# Reading a minibinder interface on matrix metalloproteinase-19

A tryptophan sits on one strand of this binding site, offering a broad aromatic face near a cluster of tyrosines and phenylalanines. The target is matrix metalloproteinase-19 from Schizaphis graminum, possibly just one domain of it, and the binder has 64 residues and two helices. All structures and binding outcomes here come from computation, not experiment.

Target sequence: MDYGFPHFVNKVDAVMIHGIPQITYLFSGEYFWVYDDQHKLLLQRHRSIKEHFKGVKTPIDDVLTWKSGDTYFFTGNQYWKFNHKHNTTENGYPKNAAEFLLGCNP

Starting binder: GPPPLPPTLKLTADVSSEEEFEARVSYAFRGLREEPPEGMSDDEIREEIRRQLRQRLEILRALQ

Backbone model:
């Protein structure tokens, strides 16, 4: 019915699409679920963000993955670069996304 | 034991207007322009952000 996604999951904070083949990660609160878009199947019940995405702050506001595979998590006015090989955020983060509003103001 | 299951799905990545969509693009762009993969122009960065936001909206809508 609902592409295998359980009805009892009621909010998704962010969606990451990553890997080859591409897998969808749905983030909610302190947890994530792994979803196979192609087969419309929930692959895993909730997993801890803290344990599998070390250094990322929850709740997640957004996540974007570059063509290079580099992934960036956003929470509040900060963002982190995430290293999928080591399953952790990279040194030098978080950086302040608010400075990027300065294109025209202090 | 494991924590209780979260409540019913809410589409936090859902956007209600073209203006809200472009605001999210601009916000991400301003952060990510300092982190570009080599060779990407500003326009290419913006278009990739738009592509990902559209793809995520499609996935979220299909989950309803």
């Amino acid at each position: 019915m609902d592409y295998g996604f359980p009805h009892f999951v009621n909010k998704v904070d962010a969606v990451m699409i990553h890997g080859i083949p591409q897998i969808t990660y749905l983030f909610s609160g302190e947890y994530f679920w792994v979803y196979d878009d192609q087969h419309k199947l929930l692959l895993q019940r909730h997993r801890s963000i803290k344990e599998h995405f070390k250094g990322v702050k929850t709740p997640i506001d957004d996540v974007l993955t570059w063509k290079s595979g580099d992934t960036y998590f956003f929470t509040g006015n900060q963002y982190w670069k995430f290293n999928h090989k080591h399953n952790t955020t990279e040194n030098g983060y978080p950086k302040n996304a608010a400075e990027f509003l300065l294109g025209c103001n202090p | 034991g494991p924590p209780p299951l979260p409540p019913t799905l809410k589409l936090t990545a859902d956007v209600s207007s073209e203006e809200e969509f472009e605001a999210r693009v601009s916000y991400a762009f301003r952060g990510l322009r300092e982190e570009p993969p080599e060779g990407m122009s500003d326009d290419e960065i913006r278009e990739e952000i738009r592509r990902q936001l559209r793809q995520r909206l499609e996935i979220l809508r299909a989950l309803q």

The binder's first helix and the following loop meet the aromatic patch around target Trp66, Tyr72 and Phe74. Its second helix runs from Trp66 past target Asp62 toward Val15. Each variant is compared with the parent sequence, the best design so far, and is discarded unless it ranks better.

## The first helix and the aromatic patch

Lys10→Tyr + Leu32→Ile ranks far worse than the starting binder. Binder Lys10 only grazes the target in the parent, while Leu32 nestles against target Leu64, Trp66, Tyr72 and Phe74. The variant has no reliably modelled pose, so neither replacement can be singled out.

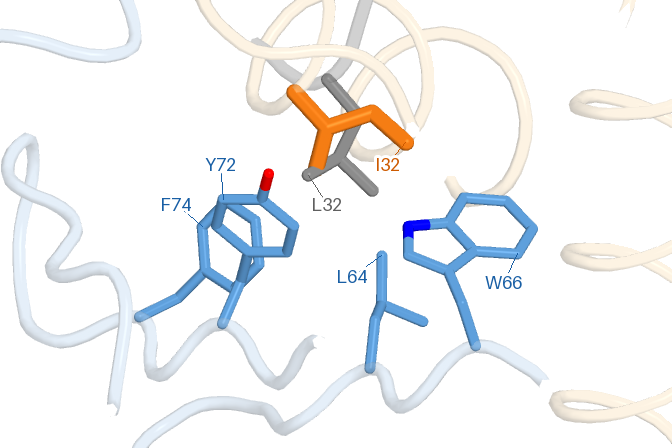
Leu32→Ile near target Leu64, Trp66, Tyr72 and Phe74, with the old side chain gray, the new one orange and target residues blue. In every panel, a dashed line is a polar contact in that particular model; only those that persist from model to model count as bonds in the text.

Gly31→Ala is computed to be favorable and enters the parent sequence. Glycine hardly reaches target Tyr79, whereas alanine rests on target Ala97. The pose shifts: binder Leu32 trades target Leu64 for Tyr79, and binder Tyr27 loses its hydrogen bond to the target Gly76 backbone. The added methyl plausibly fills a small gap while steadying the helix.

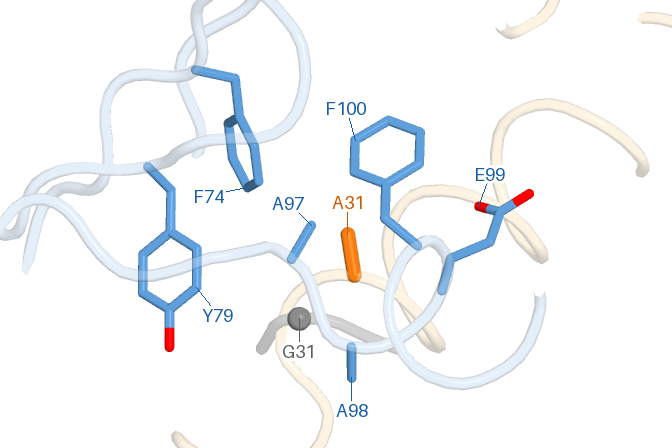
Gly31→Ala beside target Phe74, Tyr79, Ala97 and Phe100.

## The second helix

With Leu63→Ala, predicted affinity increases, and the replacement is kept. The parent's leucine lies against target Phe5 and Leu26, while alanine just brushes target Val12. Binder Ile59 gains packing on target Val15 as binder Leu60 loses it. A smaller side chain may let the helix settle, but the contacts offer no clear explanation.

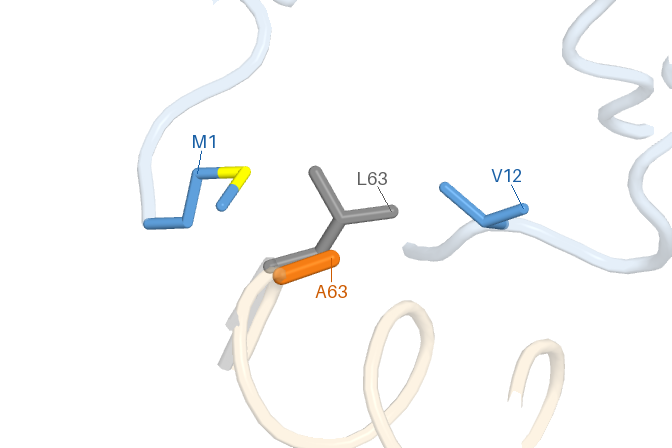
Leu63→Ala near target Met1 and Val12, with the old binder laid onto the new pose.

Arg56→Gln ranks better and is carried forward. Both side chains pack on target Val15 and hydrogen-bond to the backbone of target Val15 and Val63, but a hydrogen bond to target Asp62 replaces the salt bridge. Binder Gln55 gains a hydrogen bond to target Gln22, and Ile59 and Leu60 add packing. The compact amide probably supplies the needed polar contacts while letting its neighbors fit more closely.

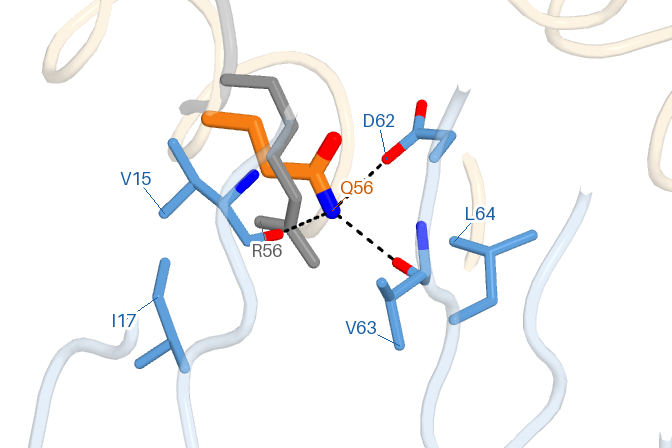
Arg56→Gln among target Val15, Ile17, Asp62, Val63 and Leu64.

Ala62→Leu is predicted to be very harmful. Alanine touches target Tyr3, whereas leucine finds no lasting partner, and binder Gln56 loses its hydrogen bond to target Asp62. Binder Leu9 and Ala31 also lose contacts, suggesting that the extra bulk disturbs how the whole binder sits.

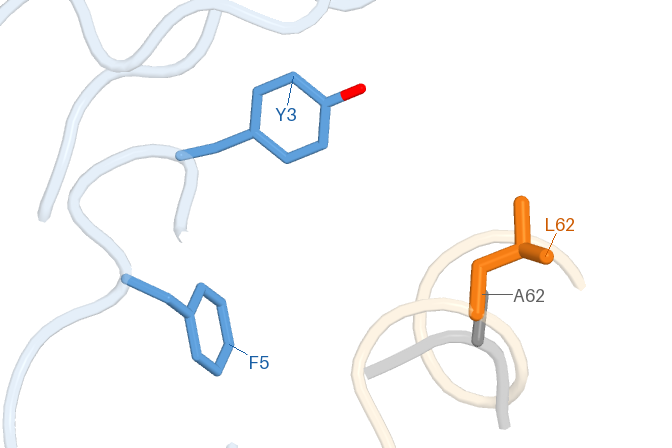
Ala62→Leu near target Tyr3 and Phe5.

## The N-terminal loop and its neighbors

Lys10→His + Leu60→Met lowers predicted affinity. In the current parent, binder Lys10 forms a salt bridge and a backbone hydrogen bond with target Asp13, which histidine exchanges for packing on target Lys11. Methionine keeps leucine's contacts with target Val12 and Val15 and adds Ala14. The pose shifts, and binder Leu9 loses its packing. The missing salt bridge is a reasonable suspect, though the paired replacements cannot be separated.

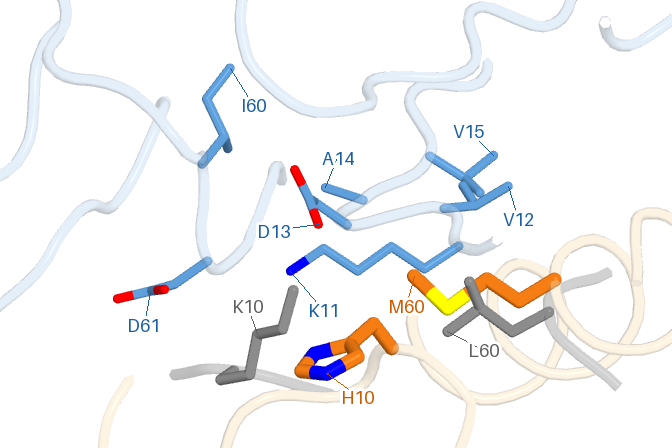
Lys10→His + Leu60→Met with target Lys11, Val12, Asp13, Ala14, Val15 and Asp61.

By the model, Leu9→Tyr is much less likely to bind. Leucine lies against target Asp62 and Phe74, while tyrosine sits on target Asp61 and Gly76 instead. Binder Leu32, Glu35 and Gln55 each lose a contact too. The rigid ring apparently cannot use leucine's niche.

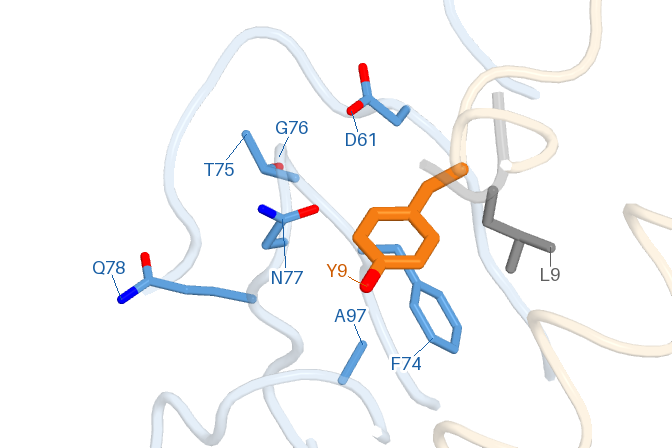
Leu9→Tyr near target Asp61, Phe74, Gly76 and Ala97.

## The aromatic patch and the backbone groove

Leu32→Val ranks worse. Leucine spans target Leu64, Trp66, Tyr72, Phe74 and Tyr79, but valine reaches only Trp66 and Tyr72. A new salt bridge from binder Glu35 to target Lys81 does not compensate. Valine is shorter and branches next to the backbone, so it probably underfills this hydrophobic hollow.

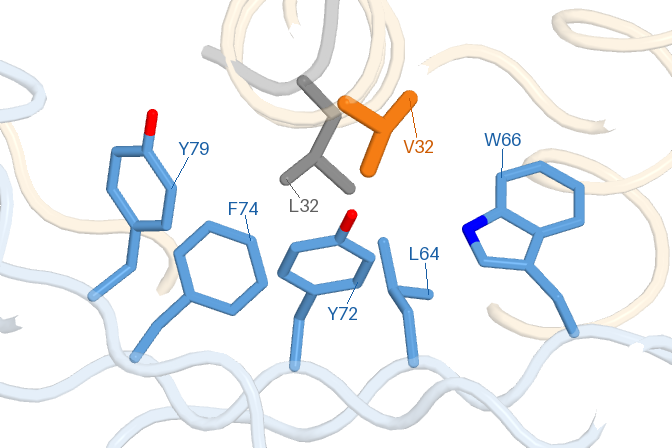
Leu32→Val among target Leu64, Trp66, Tyr72, Phe74 and Tyr79.

Ala31→Leu is computed to be unfavorable. Both residues contact target Phe74, Tyr79 and Ala97, but the backbone hydrogen bond to Tyr79 disappears. Binder Tyr27 moves from target Phe74 and Ala97 to Leu101, and binder Leu32 leaves Tyr79. There seems to be room for a methyl here and little more.

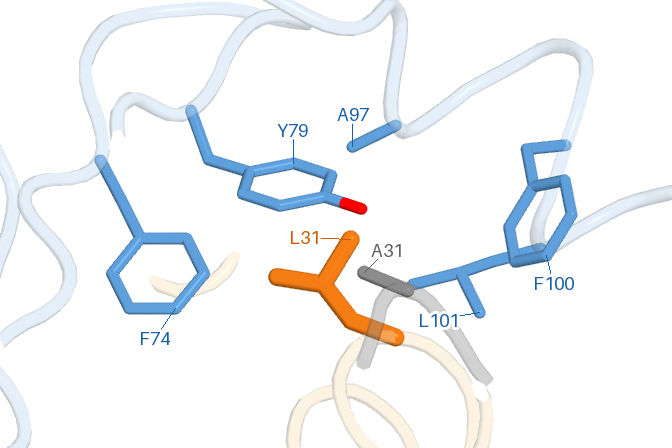
Ala31→Leu with target Phe74, Tyr79, Ala97, Phe100 and Leu101.

Predicted affinity decreases sharply with Gln56→Ser. Glutamine links the backbone of target Val15 and Val63 with the Asp62 side chain, whereas serine merely skims Val15. The pose shifts, costing binder Leu9, Ala31 and Leu32 contacts despite new packing elsewhere. Serine is polar but presumably too short to bridge this groove.

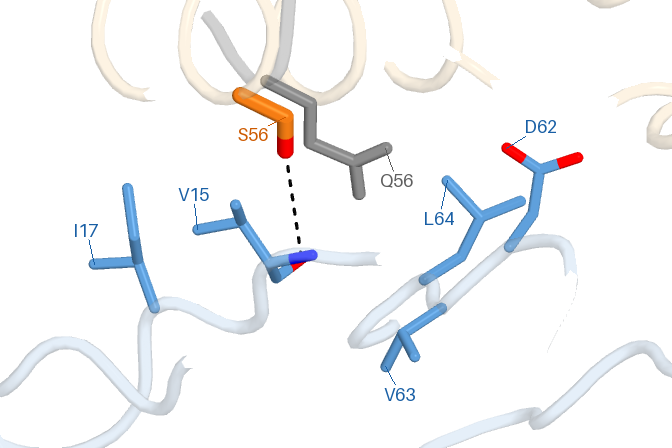
Gln56→Ser among target Val15, Ile17, Asp62, Val63 and Leu64.

Glu35→Leu is predicted to be harmful. Glutamate hydrogen-bonds to target Tyr79 and Tyr93, pairs with target Lys95, and uses its backbone to bond to target Trp66. Leucine makes only glancing contacts. Although aromatic rings line this spot, their hydroxyls and the nearby lysine appear to call for a carboxylate.

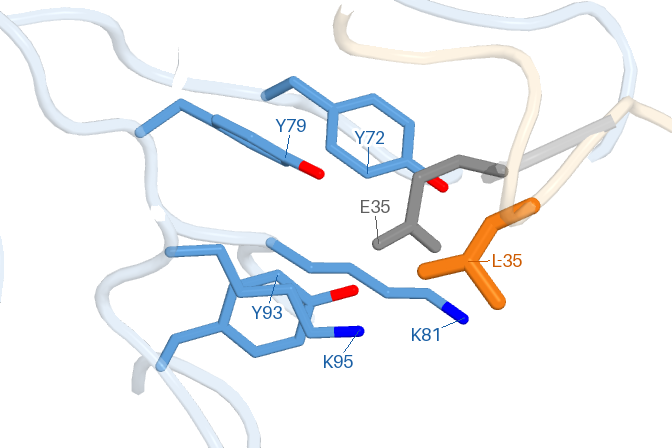
Glu35→Leu with target Tyr72, Tyr79, Lys81, Tyr93 and Lys95.

## The loops on either side of the first helix

Lys10→Met ranks far worse. Methionine gives up the salt bridge and backbone hydrogen bond to target Asp13, along with packing on target Asp61, and hardly meets target Lys11. The pose shifts and binder Leu9 loses its packing, as in the histidine variant. Since methionine is nearly as long as lysine, this lone replacement points to the charged amine as the likely anchor.

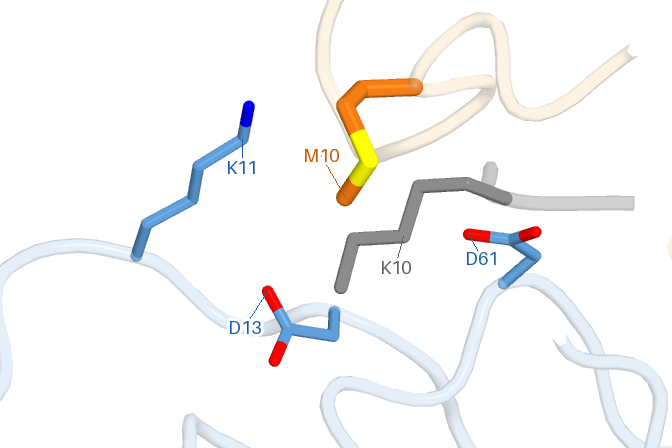
Lys10→Met near target Lys11, Asp13 and Asp61, with the old binder laid onto the new pose.

Thr8→Tyr is computed to be strongly unfavorable. Tyrosine keeps threonine's contact with target Gly76 and adds Asp61, while the backbone of binder Leu11 bonds to target Asp62. However, binder Leu9 comes off target Asp62 and Phe74, and binder Ala31 leaves Ala97. The large ring may gain its contacts by displacing more useful ones.

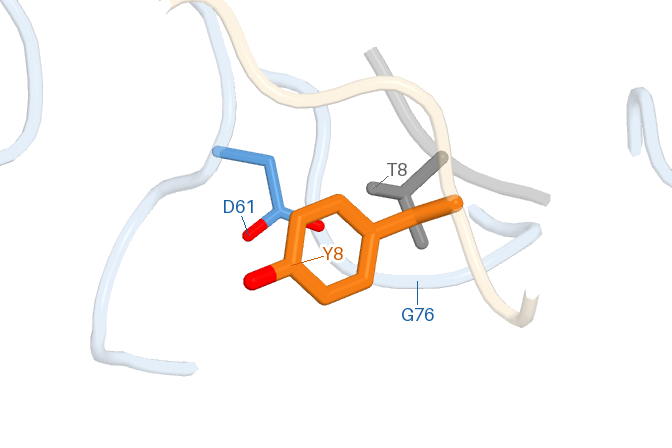
Thr8→Tyr beside target Asp61 and Gly76.

Glu34→Ala + Glu35→Asp is more likely to bind, by the model, and becomes the parent sequence. Binder Glu34 has no stable partner, and alanine only brushes target Tyr79 and Lys95. Aspartate retains the hydrogen bonds to target Tyr79 and Tyr93 and the Lys95 salt bridge, though the backbone bond to Trp66 goes. Binder Leu5 gains target Phe100, while binder Ala31 leaves Tyr79 and Tyr27 leaves Phe74. A shorter acid evidently can serve here, but which replacement brings the gain is unresolved.

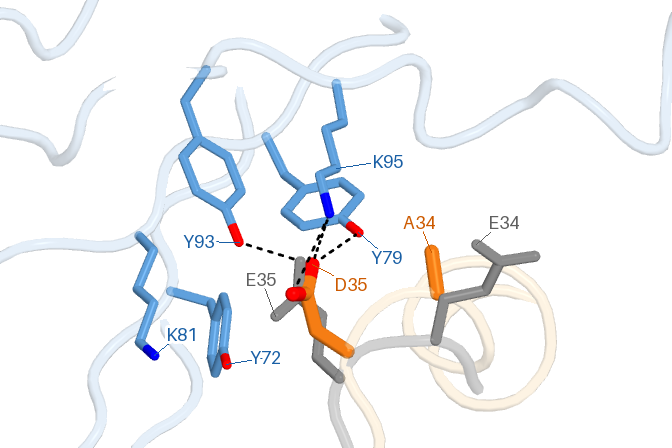
Glu34→Ala + Glu35→Asp near target Tyr72, Tyr79, Lys81, Tyr93 and Lys95.

## Around target Gly76, Ala97 and Asp62

Thr8→Ser + Ala31→Glu causes a large drop in predicted affinity. Serine loses threonine's contact with target Gly76, while glutamate keeps alanine's contact with target Ala97 and adds Phe74. Binder Leu5, Lys10 and Tyr27 all lose packing. Either the missing methyl or the added charge and bulk could be responsible.

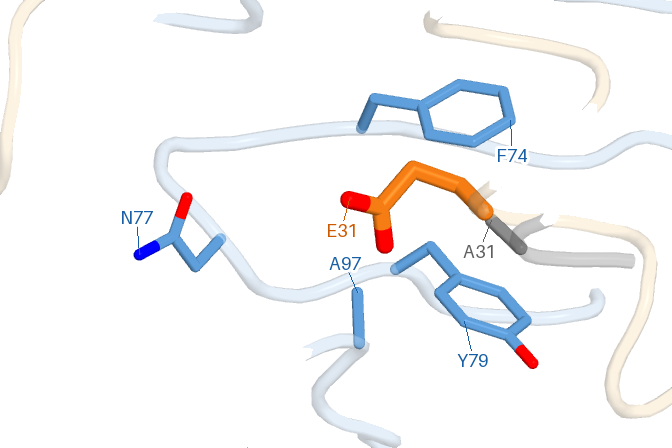
Ala31→Glu beside target Phe74, Asn77, Tyr79 and Ala97.

Pro7→Glu ranks worse. Neither residue does more than graze target Gly76, yet binder Lys10 loses its salt bridge to target Asp13. Proline restricts the backbone, so it may help indirectly by holding the loop in shape.

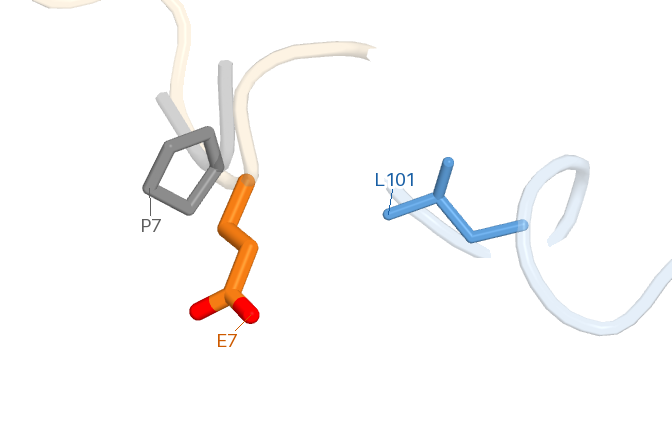
Pro7→Glu with target Leu101.

Ala31→Glu alone is predicted to be severely harmful. Glutamate extends alanine's contact with target Ala97 to Phe74 and Phe100, but binder Leu5, Thr8 and Tyr27 lose packing. Like leucine, it probably crowds the site, and it also puts a charge against nonpolar surfaces. This is enough to account for the earlier paired result, leaving the effect of Thr8→Ser unknown.

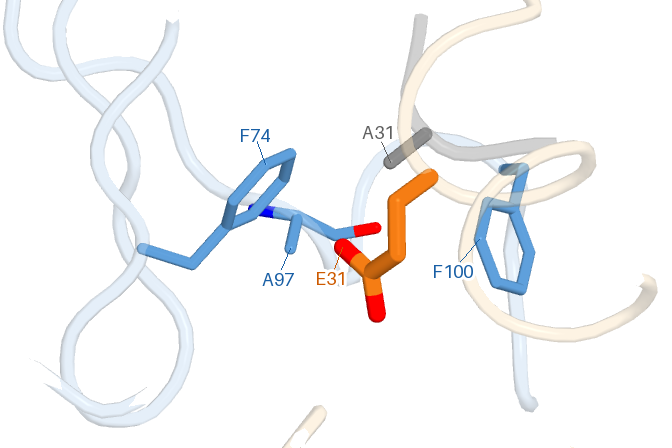
Ala31→Glu among target Phe74, Ala97 and Phe100.

Gln56→Met is far less likely to bind, by the model. Methionine preserves the packing on target Val15 but none of glutamine's hydrogen bonds, and binder Lys10 loses its bond to the target Asp13 backbone. Read alongside serine, this suggests that the position needs both reach and a polar tip.

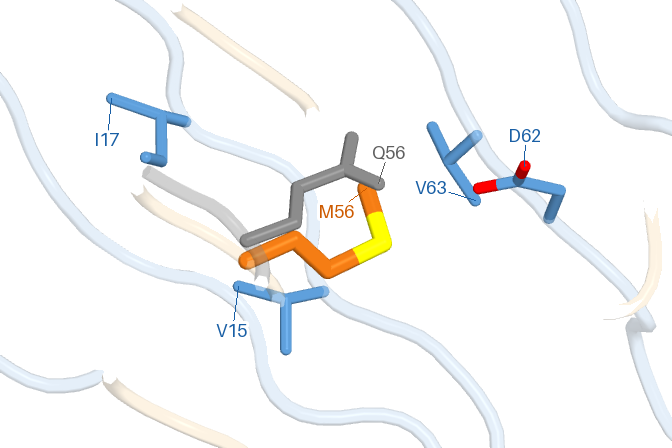
Gln56→Met with target Val15, Ile17, Asp62 and Val63.

## The whole interface

The best design carries Gly31→Ala + Glu34→Ala + Glu35→Asp + Arg56→Gln + Leu63→Ala. It ranks far better than the starting binder, and its interface is predicted with confidence.

Final binder: GPPPLPPTLKLTADVSSEEEFEARVSYAFRALRADPPEGMSDDEIREEIRRQLRQQLEILRAAQ

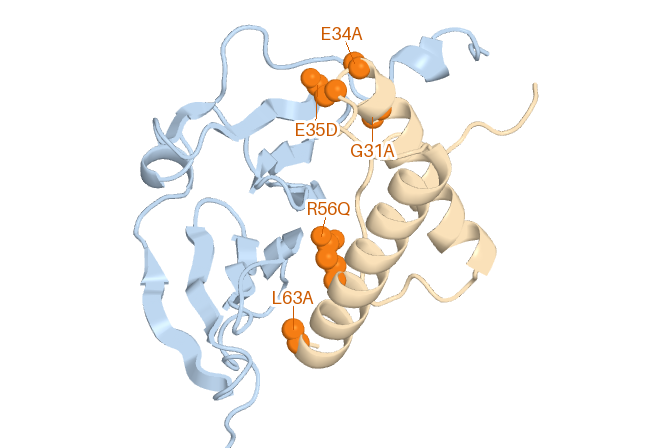
The final complex, with the target pale blue, the binder pale orange and side chains that differ from the start as orange spheres.

At the aromatic patch, the predictions favor alanine at binder position 31 against target Ala97, leucine at 32 against target Tyr72, Phe74 and Tyr79, and an acid at 35 for target Tyr79, Tyr93 and Lys95. Binder Pro37, Ile45, Glu48 and Ile49 cover target Trp66, although no variant tests them.

Along the second helix, they favor glutamine at position 56, bonding to target Asp62 and the Val15 and Val63 backbone, with alanines at 62 and 63. In the N-terminal loop, they favor keeping Pro7, Thr8 and Leu9, with Lys10 paired to target Asp13.

The predictions argue against added bulk at binder positions 8, 9, 31 and 62, a charge at 31, short side chains at 32 or 56, and nonpolar residues at 10, 35 or 56. By the model, this target wants small residues where the fit is close, leucines on its aromatic surface, and polar groups that reach their partners.